# Fitting a nanobody to a bacterial solute-binding domain

A proline lies on a strand of this target, its ring within reach of all three binding loops of the starting nanobody. The target is a solute-binding protein family 3/N-terminal domain-containing protein from Alphaproteobacteria, and the sequence here may be just one domain of it.

Target: MIKIIHYAFFICFSFAFPSASSVVYAQNDVVKLATFSYPPLLHNSQNGEFSGTVGETITYMCELAAMDCQVEILPFKRAYQKLENKLVDGLITIKVDQFEKCCAHTNWETPWIAGFFSHNPIEEIPKRPEEILGQRLITVAGMRSPYEFMPELDEWSEQKKVTLFSANNTYTATRMFLNKRADYLWGSEDFYWYFNKQTTDMDFTFLPLVVRPIVIWIQKDRPDILARFNAVYEQLLTTQTLDHKKLLIPELMDIRYRDATFDHP

Starting nanobody: EVQLVESGGGLVQPGGSLRLSCTASGMIFLIIQMGWYRQAPGNQRELAATIFRLGSITYADSVKGRFTISRDKNTVYLQMNSLKPEDTAVYYCHLAEYLKGDDFEDYWGQGTQVTVSS

Predicted complex (target, then binder):
Amino acid sequence: MIKIIHYAFFICFSFAFPSASSVVYAQNDVVKLATFSYPPLLHNSQNGEFSGTVGETITYMCELAAMDCQVEILPFKRAYQKLENKLVDGLITIKVDQFEKCCAHTNWETPWIAGFFSHNPIEEIPKRPEEILGQRLITVAGMRSPYEFMPELDEWSEQKKVTLFSANNTYTATRMFLNKRADYLWGSEDFYWYFNKQTTDMDFTFLPLVVRPIVIWIQKDRPDILARFNAVYEQLLTTQTLDHKKLLIPELMDIRYRDATFDHP
Amino acid sequence: EVQLVESGGGLVQPGGSLRLSCTASGMIFLIIQMGWYRQAPGNQRELAATIFRLGSITYADSVKGRFTISRDKNTVYLQMNSLKPEDTAVYYCHLAEYLKGDDFEDYWGQGTQVTVSS
Repeated sequence: MIKIIHYAFFICFSFAFPSASSVVYAQNDVVKLATFSYPPLLHNSQNGEFSGTVGETITYMCELAAMDCQVEILPFKRAYQKLENKLVDGLITIKVDQFEKCCAHTNWETPWIAGFFSHNPIEEIPKRPEEILGQRLITVAGMRSPYEFMPELDEWSEQKKVTLFSANNTYTATRMFLNKRADYLWGSEDFYWYFNKQTTDMDFTFLPLVVRPIVIWIQKDRPDILARFNAVYEQLLTTQTLDHKKLLIPELMDIRYRDATFDHP
Repeated sequence: EVQLVESGGGLVQPGGSLRLSCTASGMIFLIIQMGWYRQAPGNQRELAATIFRLGSITYADSVKGRFTISRDKNTVYLQMNSLKPEDTAVYYCHLAEYLKGDDFEDYWGQGTQVTVSS
């Protein structure tokens, strides 16, 4: 009874030192990821935090996997080069053969839909690659998806069989299309977010032609990172307690009004 | 197996309105788009309206301003106003499902008859 003070003192002393050291918590493994600005899917917020509808999903998976994901926003080609040169652990982009030599991709994926925006009626829109011959086309520089549908596009442009306008970014590409610089714009359904910011007149059509999963590509020499992403994904699938707010956010149903910064020069 | 059940068709006078609905049931992984196609006698099936999972909408030129598509989870609606005899067709609900592994599947309803006649 007389030793109650010493008892409390021992508890306090023992409690004050080991709890922090034994957990070493702020010890999430650092994972370096690259991607590019692709609002409203992938971008930095005004505070500089990685964000976007896809970005929030990836951030959530990183948190559940106890990984400190540091995401760098880069131009398309530079992001690709960083992955291929092993300067980052992973790359967030569509599933394409280009990265299969260096890398494996997550089991997690989300569909991404690309095709032609058109001033012409839907029945006139090219549905096979060769039907673009003789036409005028806007693309976004560095995007790979046009080549998933039109692998010969650059050759055709060099041969002057297609008039190709390569815009520096999506904002410029959508402005060029609205100004009728070309018959067709290759883009994705998320380009409606740009159109909604630039016009009230949506007198044009979108024809989806390519569905590609967005994945996280991970270096083959970092299978630990890939395994952690896949474990979190499996848990999310099997529990059906997936936070639809994180994966199927209501704003994903209408991205035209998503609050994000334009990616323009 | 995914099943699509349409309702709301019928006979209406020119200038009238109808509201179609379609509910998807079964095991669905991820809905990419839902929409409405129509087929008049002797014609090919044509798009009337579709809504994609990210909220973008495409209308056929022939229905713009008169038809409104909307979606609530697994149910898609088509509000048809200012109906014309040319709108007479069987209206088919359409759903595209994303299947993991770079693939998707299209599903079609049985169709609901819309007849615009005086």

That proline is Pro111, numbering sequentially along each chain rather than by an antibody scheme. All structures and outcomes here are computed predictions, untested by experiment. Each variant is built on the running best and compared with it.

## 1. What does an aspartate do at position 52?

F52D replaces a phenylalanine in the binder's CDR2 loop that rests against the target's Pro208. The variant is predicted to bind more weakly, and the starting design remains the running best.

No reliable pose emerges, so the new contacts are unknown. A short, charged side chain probably cannot cover a proline's nonpolar ring as phenylalanine does.

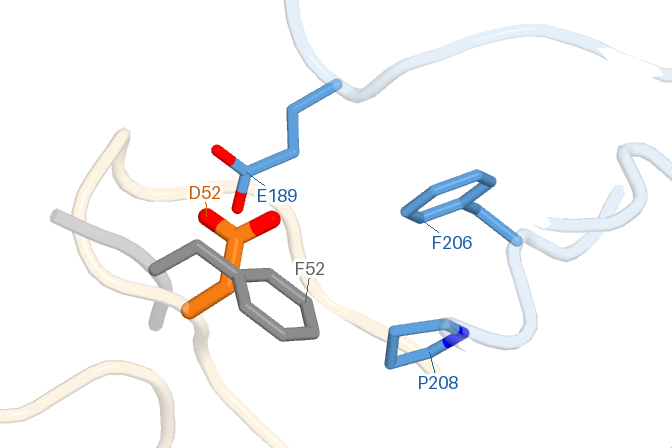
F52D near the target's Glu189, Phe206 and Pro208, with the old side chain gray, the new one orange and target residues blue. Only one of the repeated predictions is pictured each time, with dashes for its possible hydrogen bonds; the discussion ignores those that don't recur across predictions.

## 2. How do acidic residues fare at 56 and 104?

S56D changes a CDR2 serine lying against the target's Tyr192, while F104E changes a CDR3 phenylalanine on the target's Val211. The pair is expected to make a weaker binder and is dropped.

The complex cannot be modelled with confidence. Both substitutions bring negative charge to a site that already has several acidic residues, and one removes a hydrophobic contact. Either could be responsible.

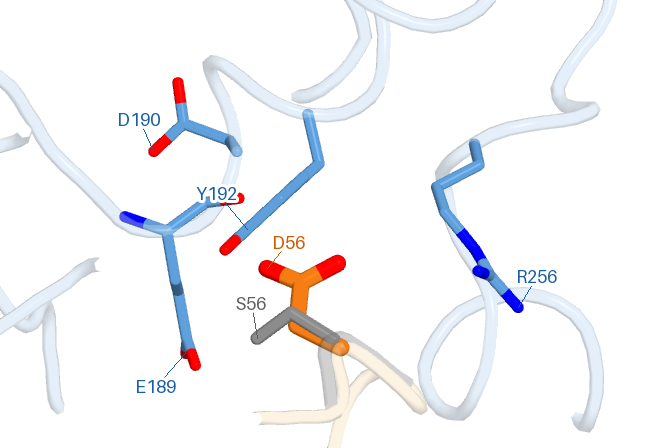
S56D, laid onto the earlier design's pose, near the target's Glu189, Asp190 and Tyr192.

## 3. What happens with tyrosine at 54 and lysine at 98?

This variant combines L54Y and Y98K. In CDR2, Leu54 touches the target's Glu189 and Ile255, and its backbone hydrogen-bonds to that of Ile255. In CDR3, Tyr98 hydrogen-bonds to the target's Glu109 and lies against Pro111 and Val211. The modelled interaction gets weaker, so neither substitution stays.

There is no dependable pose to inspect. Lysine may be a poor cover for the nonpolar patch under position 98, or the new tyrosine may fit badly at 54.

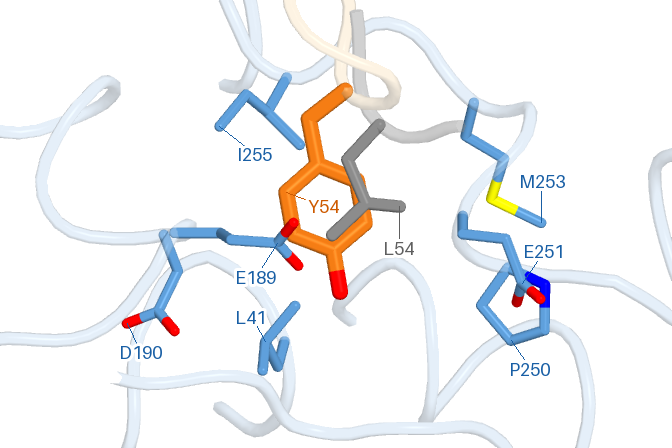
L54Y among the target's Leu41, Glu189, Asp190 and Ile255.

## 4. What about valine at 32 and glutamate at 54?

I32V shortens a CDR1 isoleucine that sits on the target's Pro111 and Ile113. L54E replaces the leucine beside the target's Glu189 and Ile255. This variant is predicted to bind worse, leaving the running best unchanged.

Its placement on the target is uncertain. A glutamate next to the target's Glu189 could be repelled, and valine may not reach as far as isoleucine, but the two effects cannot be separated.

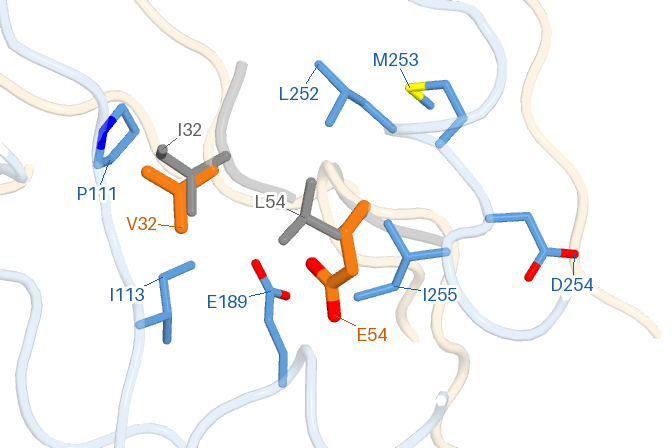
L54E and I32V, laid onto the earlier design's pose, with the target's Pro111, Ile113, Glu189 and Ile255.

## 5. How do asparagine at 58 and tryptophan at 98 behave?

T58N changes a CDR2 threonine that only grazes the target's Thr205 and Phe206. Y98W replaces the tyrosine that meets the target's Glu109, Pro111 and Val211. Together they are predicted to stabilize the complex, and this variant becomes the running best.

Asn58 hydrogen-bonds to the backbone of the target's Phe206. Trp98 gives up the tyrosine's hydrogen bond but spreads across the target's Glu109, Thr110, Pro111 and Pro213. An amide suits an exposed strand backbone and a broad ring suits prolines, so either or both may help.

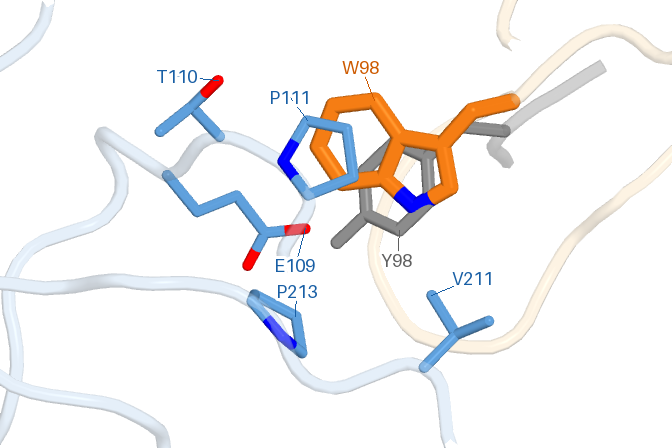
Y98W with the target's Glu109, Thr110, Pro111, Val211 and Pro213.

## 6. What follows from smaller side chains at 31 and 100?

I31V trims a CDR1 residue that brushes the target's Glu251. K100S replaces a CDR3 lysine that lies against the target's Glu109 and hydrogen-bonds to Tyr233. The result is expected to be a weaker binder and is set aside.

Val31 makes no consistent contact, and Ser100 hardly reaches the target's Glu109. The pose shifts, and the binder's framework Lys64 loses a salt bridge to the target's Asp203. Losing lysine's reach and charge at 100 is a plausible cause, though I31V may contribute.

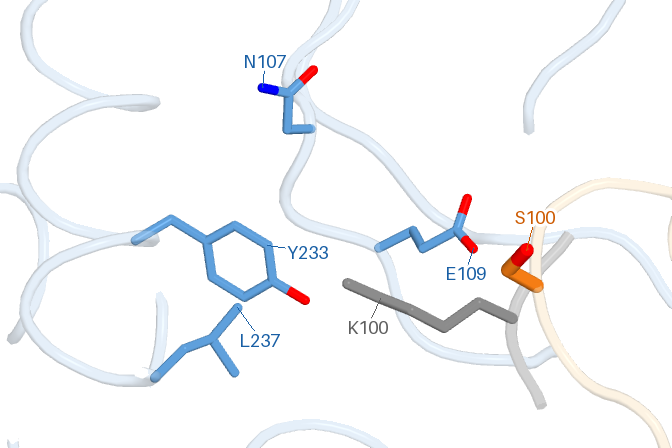
K100S near the target's Asn107, Glu109, Tyr233 and Leu237.

## 7. What if arginine takes position 32 and tyrosine returns to 98?

I32R changes the isoleucine resting on the target's Ile113. W98Y replaces the tryptophan covering the target's Glu109, Thr110, Pro111 and Pro213. The combination is predicted to destabilize the complex and is not kept.

No convincing pose is found. Arginine puts a bulky, charged group at a hydrophobic contact, while tyrosine offers less surface than tryptophan. Because they change together, this does not settle how much Trp98 contributes.

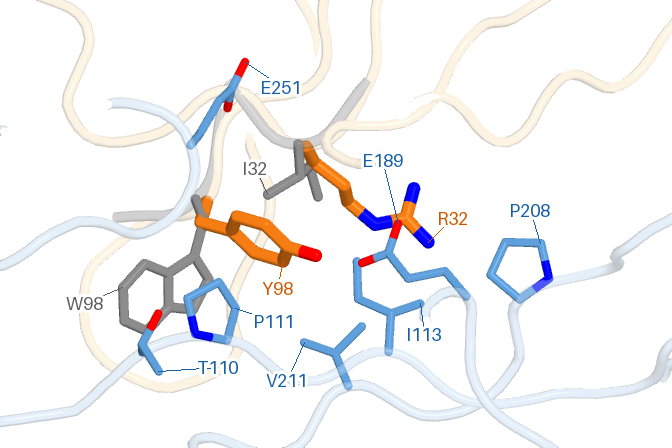
W98Y and I32R, laid onto the earlier design's pose, with the target's Thr110, Pro111, Ile113 and Val211.

## 8. How does isoleucine compare with lysine at 100?

K100I alone replaces the lysine that touches the target's Glu109 and Tyr233. The variant is predicted to bind much more weakly, so Lys100 stays.

The model cannot place this variant with confidence. Like serine, isoleucine lacks the length and positive charge that probably suit the neighborhood of the target's Glu109.

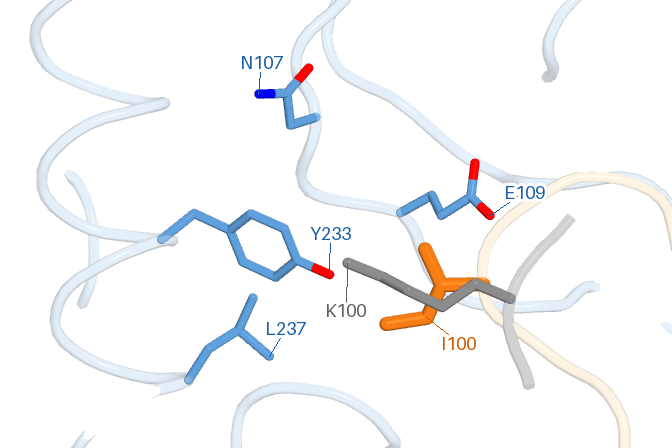
K100I beside the target's Asn107, Glu109, Tyr233 and Leu237.

## 9. What does phenylalanine do at 54?

L54F replaces a leucine that, in the running best, lies against the target's Glu189 and Asp190. The modelled interaction gets much stronger, making this the new running best.

Phe54 keeps both contacts and also reaches the target's Ile255. Elsewhere, the binder's Phe104 gains contact with the target's Ile113, while Lys100 loses its hydrogen bond to the target's Tyr233. The larger, uncharged ring probably fills this spot more fully. The similar tyrosine was only tried alongside Y98K, so its own effect is unknown.

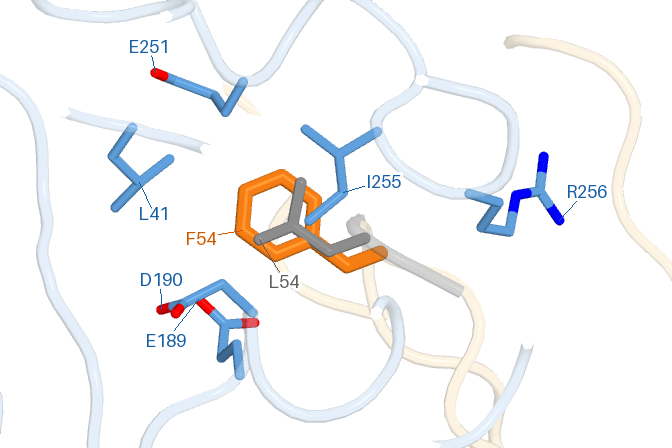
L54F among the target's Leu41, Glu189, Asp190 and Ile255.

## 10. What happens when position 55 gains a side chain?

G55V changes a CDR2 glycine in faint contact with the target's Tyr192. This variant is expected to be a far weaker binder, and the glycine is retained.

Val55 does settle against the target's Tyr192, and the binder's Phe52 picks up the target's Ile113. However, the pose shifts and Phe54 loses the target's Asp190. Glycine may allow a loop shape or close approach that branched valine cannot.

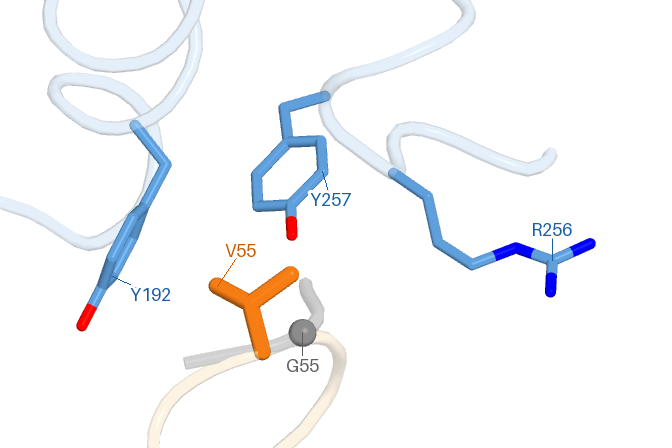
G55V near the target's Tyr192, Arg256 and Tyr257.

## 11. How do serine at 53 and glutamine at 97 fare?

R53S replaces a CDR2 arginine that hydrogen-bonds to the backbone of the target's Pro111 and forms a salt bridge with Glu189. E97Q changes a CDR3 residue with no consistent target contact. The pair is predicted to bind far worse and is discarded.

Ser53 hydrogen-bonds to the target's Glu189, but the salt bridge and the link to Pro111 are gone, and Gln97 still makes no steady contact. In the shifted pose, the binder's Ser56 meets the target's Tyr192 while Asn58 leaves the target's Thr205. Losing the arginine is the likelier cause, although E97Q is not tested alone.

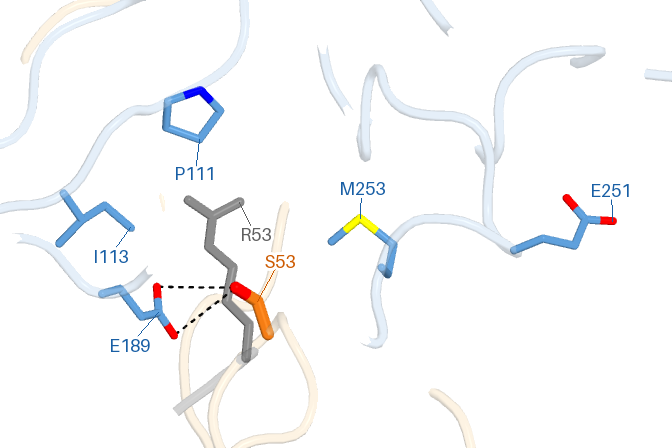
R53S with the target's Pro111, Ile113 and Glu189.

## 12. What does an amide do at 56?

S56N changes a serine that now only skims the target's Phe117 and Tyr192. The variant is predicted to bind more tightly and takes over as the running best.

The pose shifts, with Asn56 hydrogen-bonding to the backbone of the target's Glu189 and nestling against Tyr192 and Phe206. Asparagine reaches further than serine and, unlike the aspartate tried earlier with F104E, is uncharged and can donate a hydrogen bond. That probably suits this spot.

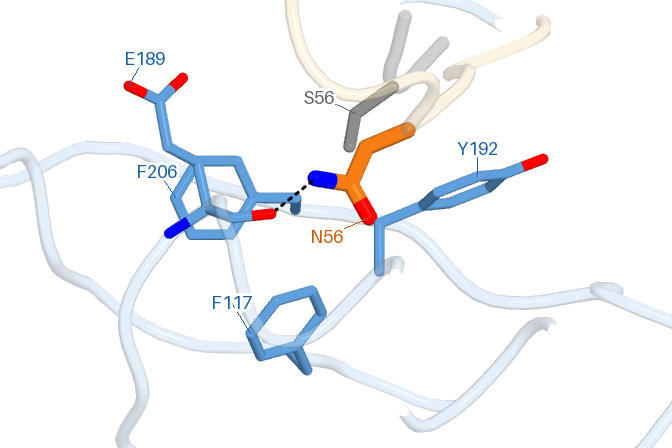
S56N among the target's Phe117, Glu189, Tyr192 and Phe206.

## 13. How does threonine compare with phenylalanine at 52?

F52T replaces the ring that now rests on the target's Phe206 and Pro208. The substitution is predicted to destabilize the complex greatly, so Phe52 remains.

The pose moves, and Thr52 merely brushes the target's Glu189. Both aspartate and threonine fall short here, which suggests that the position needs a large nonpolar surface.

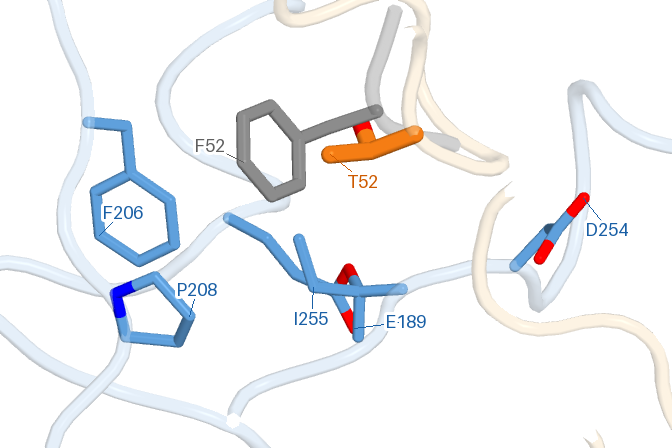
F52T near the target's Glu189, Phe206 and Pro208.

## 14. What about leucine at 51 and threonine at 53?

I51L changes a CDR2 residue with no lasting target contact, and R53T replaces the arginine linking the target's Pro111 and Glu189. The modelled interaction gets weaker, and neither is carried forward.

Leu51 still makes no steady contact. Thr53 touches the target's Pro250 and hydrogen-bonds to Glu189 through its own backbone. As the pose shifts, the binder's Leu30 also meets Pro250, and Phe52 and Phe54 gain interactions with Glu189. These apparently do not make up for the arginine's salt bridge and reach, though I51L may play a part.

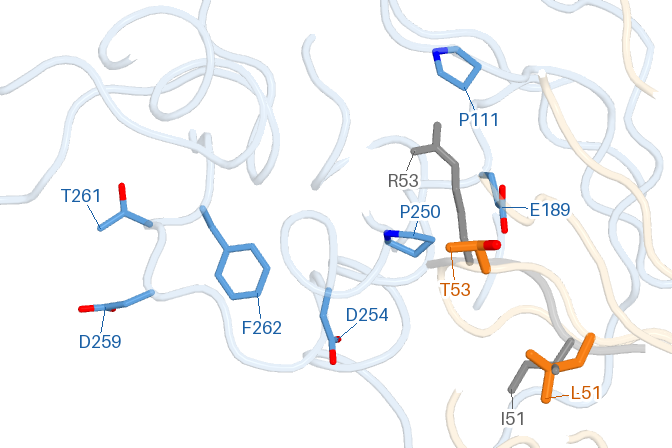
R53T and I51L, with the target's Pro111, Glu189 and Pro250.

## What this target wants from a binder

The best design overall is variant 12, which carries L54F, S56N, T58N and Y98W. It has a confidently modelled interface and is predicted to bind far more tightly than the starting nanobody.

Final nanobody: EVQLVESGGGLVQPGGSLRLSCTASGMIFLIIQMGWYRQAPGNQRELAATIFRFGNINYADSVKGRFTISRDKNTVYLQMNSLKPEDTAVYYCHLAEWLKGDDFEDYWGQGTQVTVSS

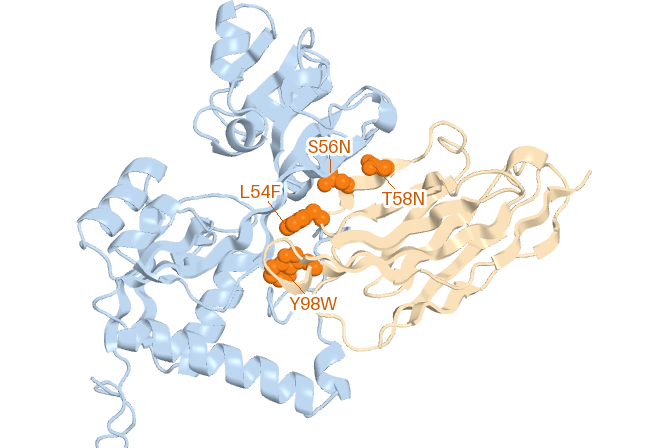
The whole final complex, with the target pale blue, the binder pale orange and the side chains that differ from the start as orange spheres.

The predictions favor aromatic rings in CDR2: Phe52 on the target's Phe206 and Pro208, and Phe54 against its Leu41, Glu189 and Asp190. Between them, a long, positive Arg53 links the target's Glu189 and Pro111. Neutral amides at 56 and 58 bond to the target's backbone at Glu189 and Phe206.

The binder's Leu30, Ile32, Trp98 and Phe104 supply hydrophobic cover for the target's Pro111, Ile113 and Val211, while its Lys64 pairs with the target's Asp203. The support for Arg53, Asn58, Trp98, Ile32 and Phe104 comes from paired substitutions, so their individual contributions are less certain.

The predictions also favor keeping Gly55 and Lys100, although the lysine is not among the final design's main contacts. They argue against small polar residues at 52 or 53 and a branched residue at 55. More tentatively, they discourage charges on hydrophobic contacts and extra acidic residues near the target's Glu189 and Asp190.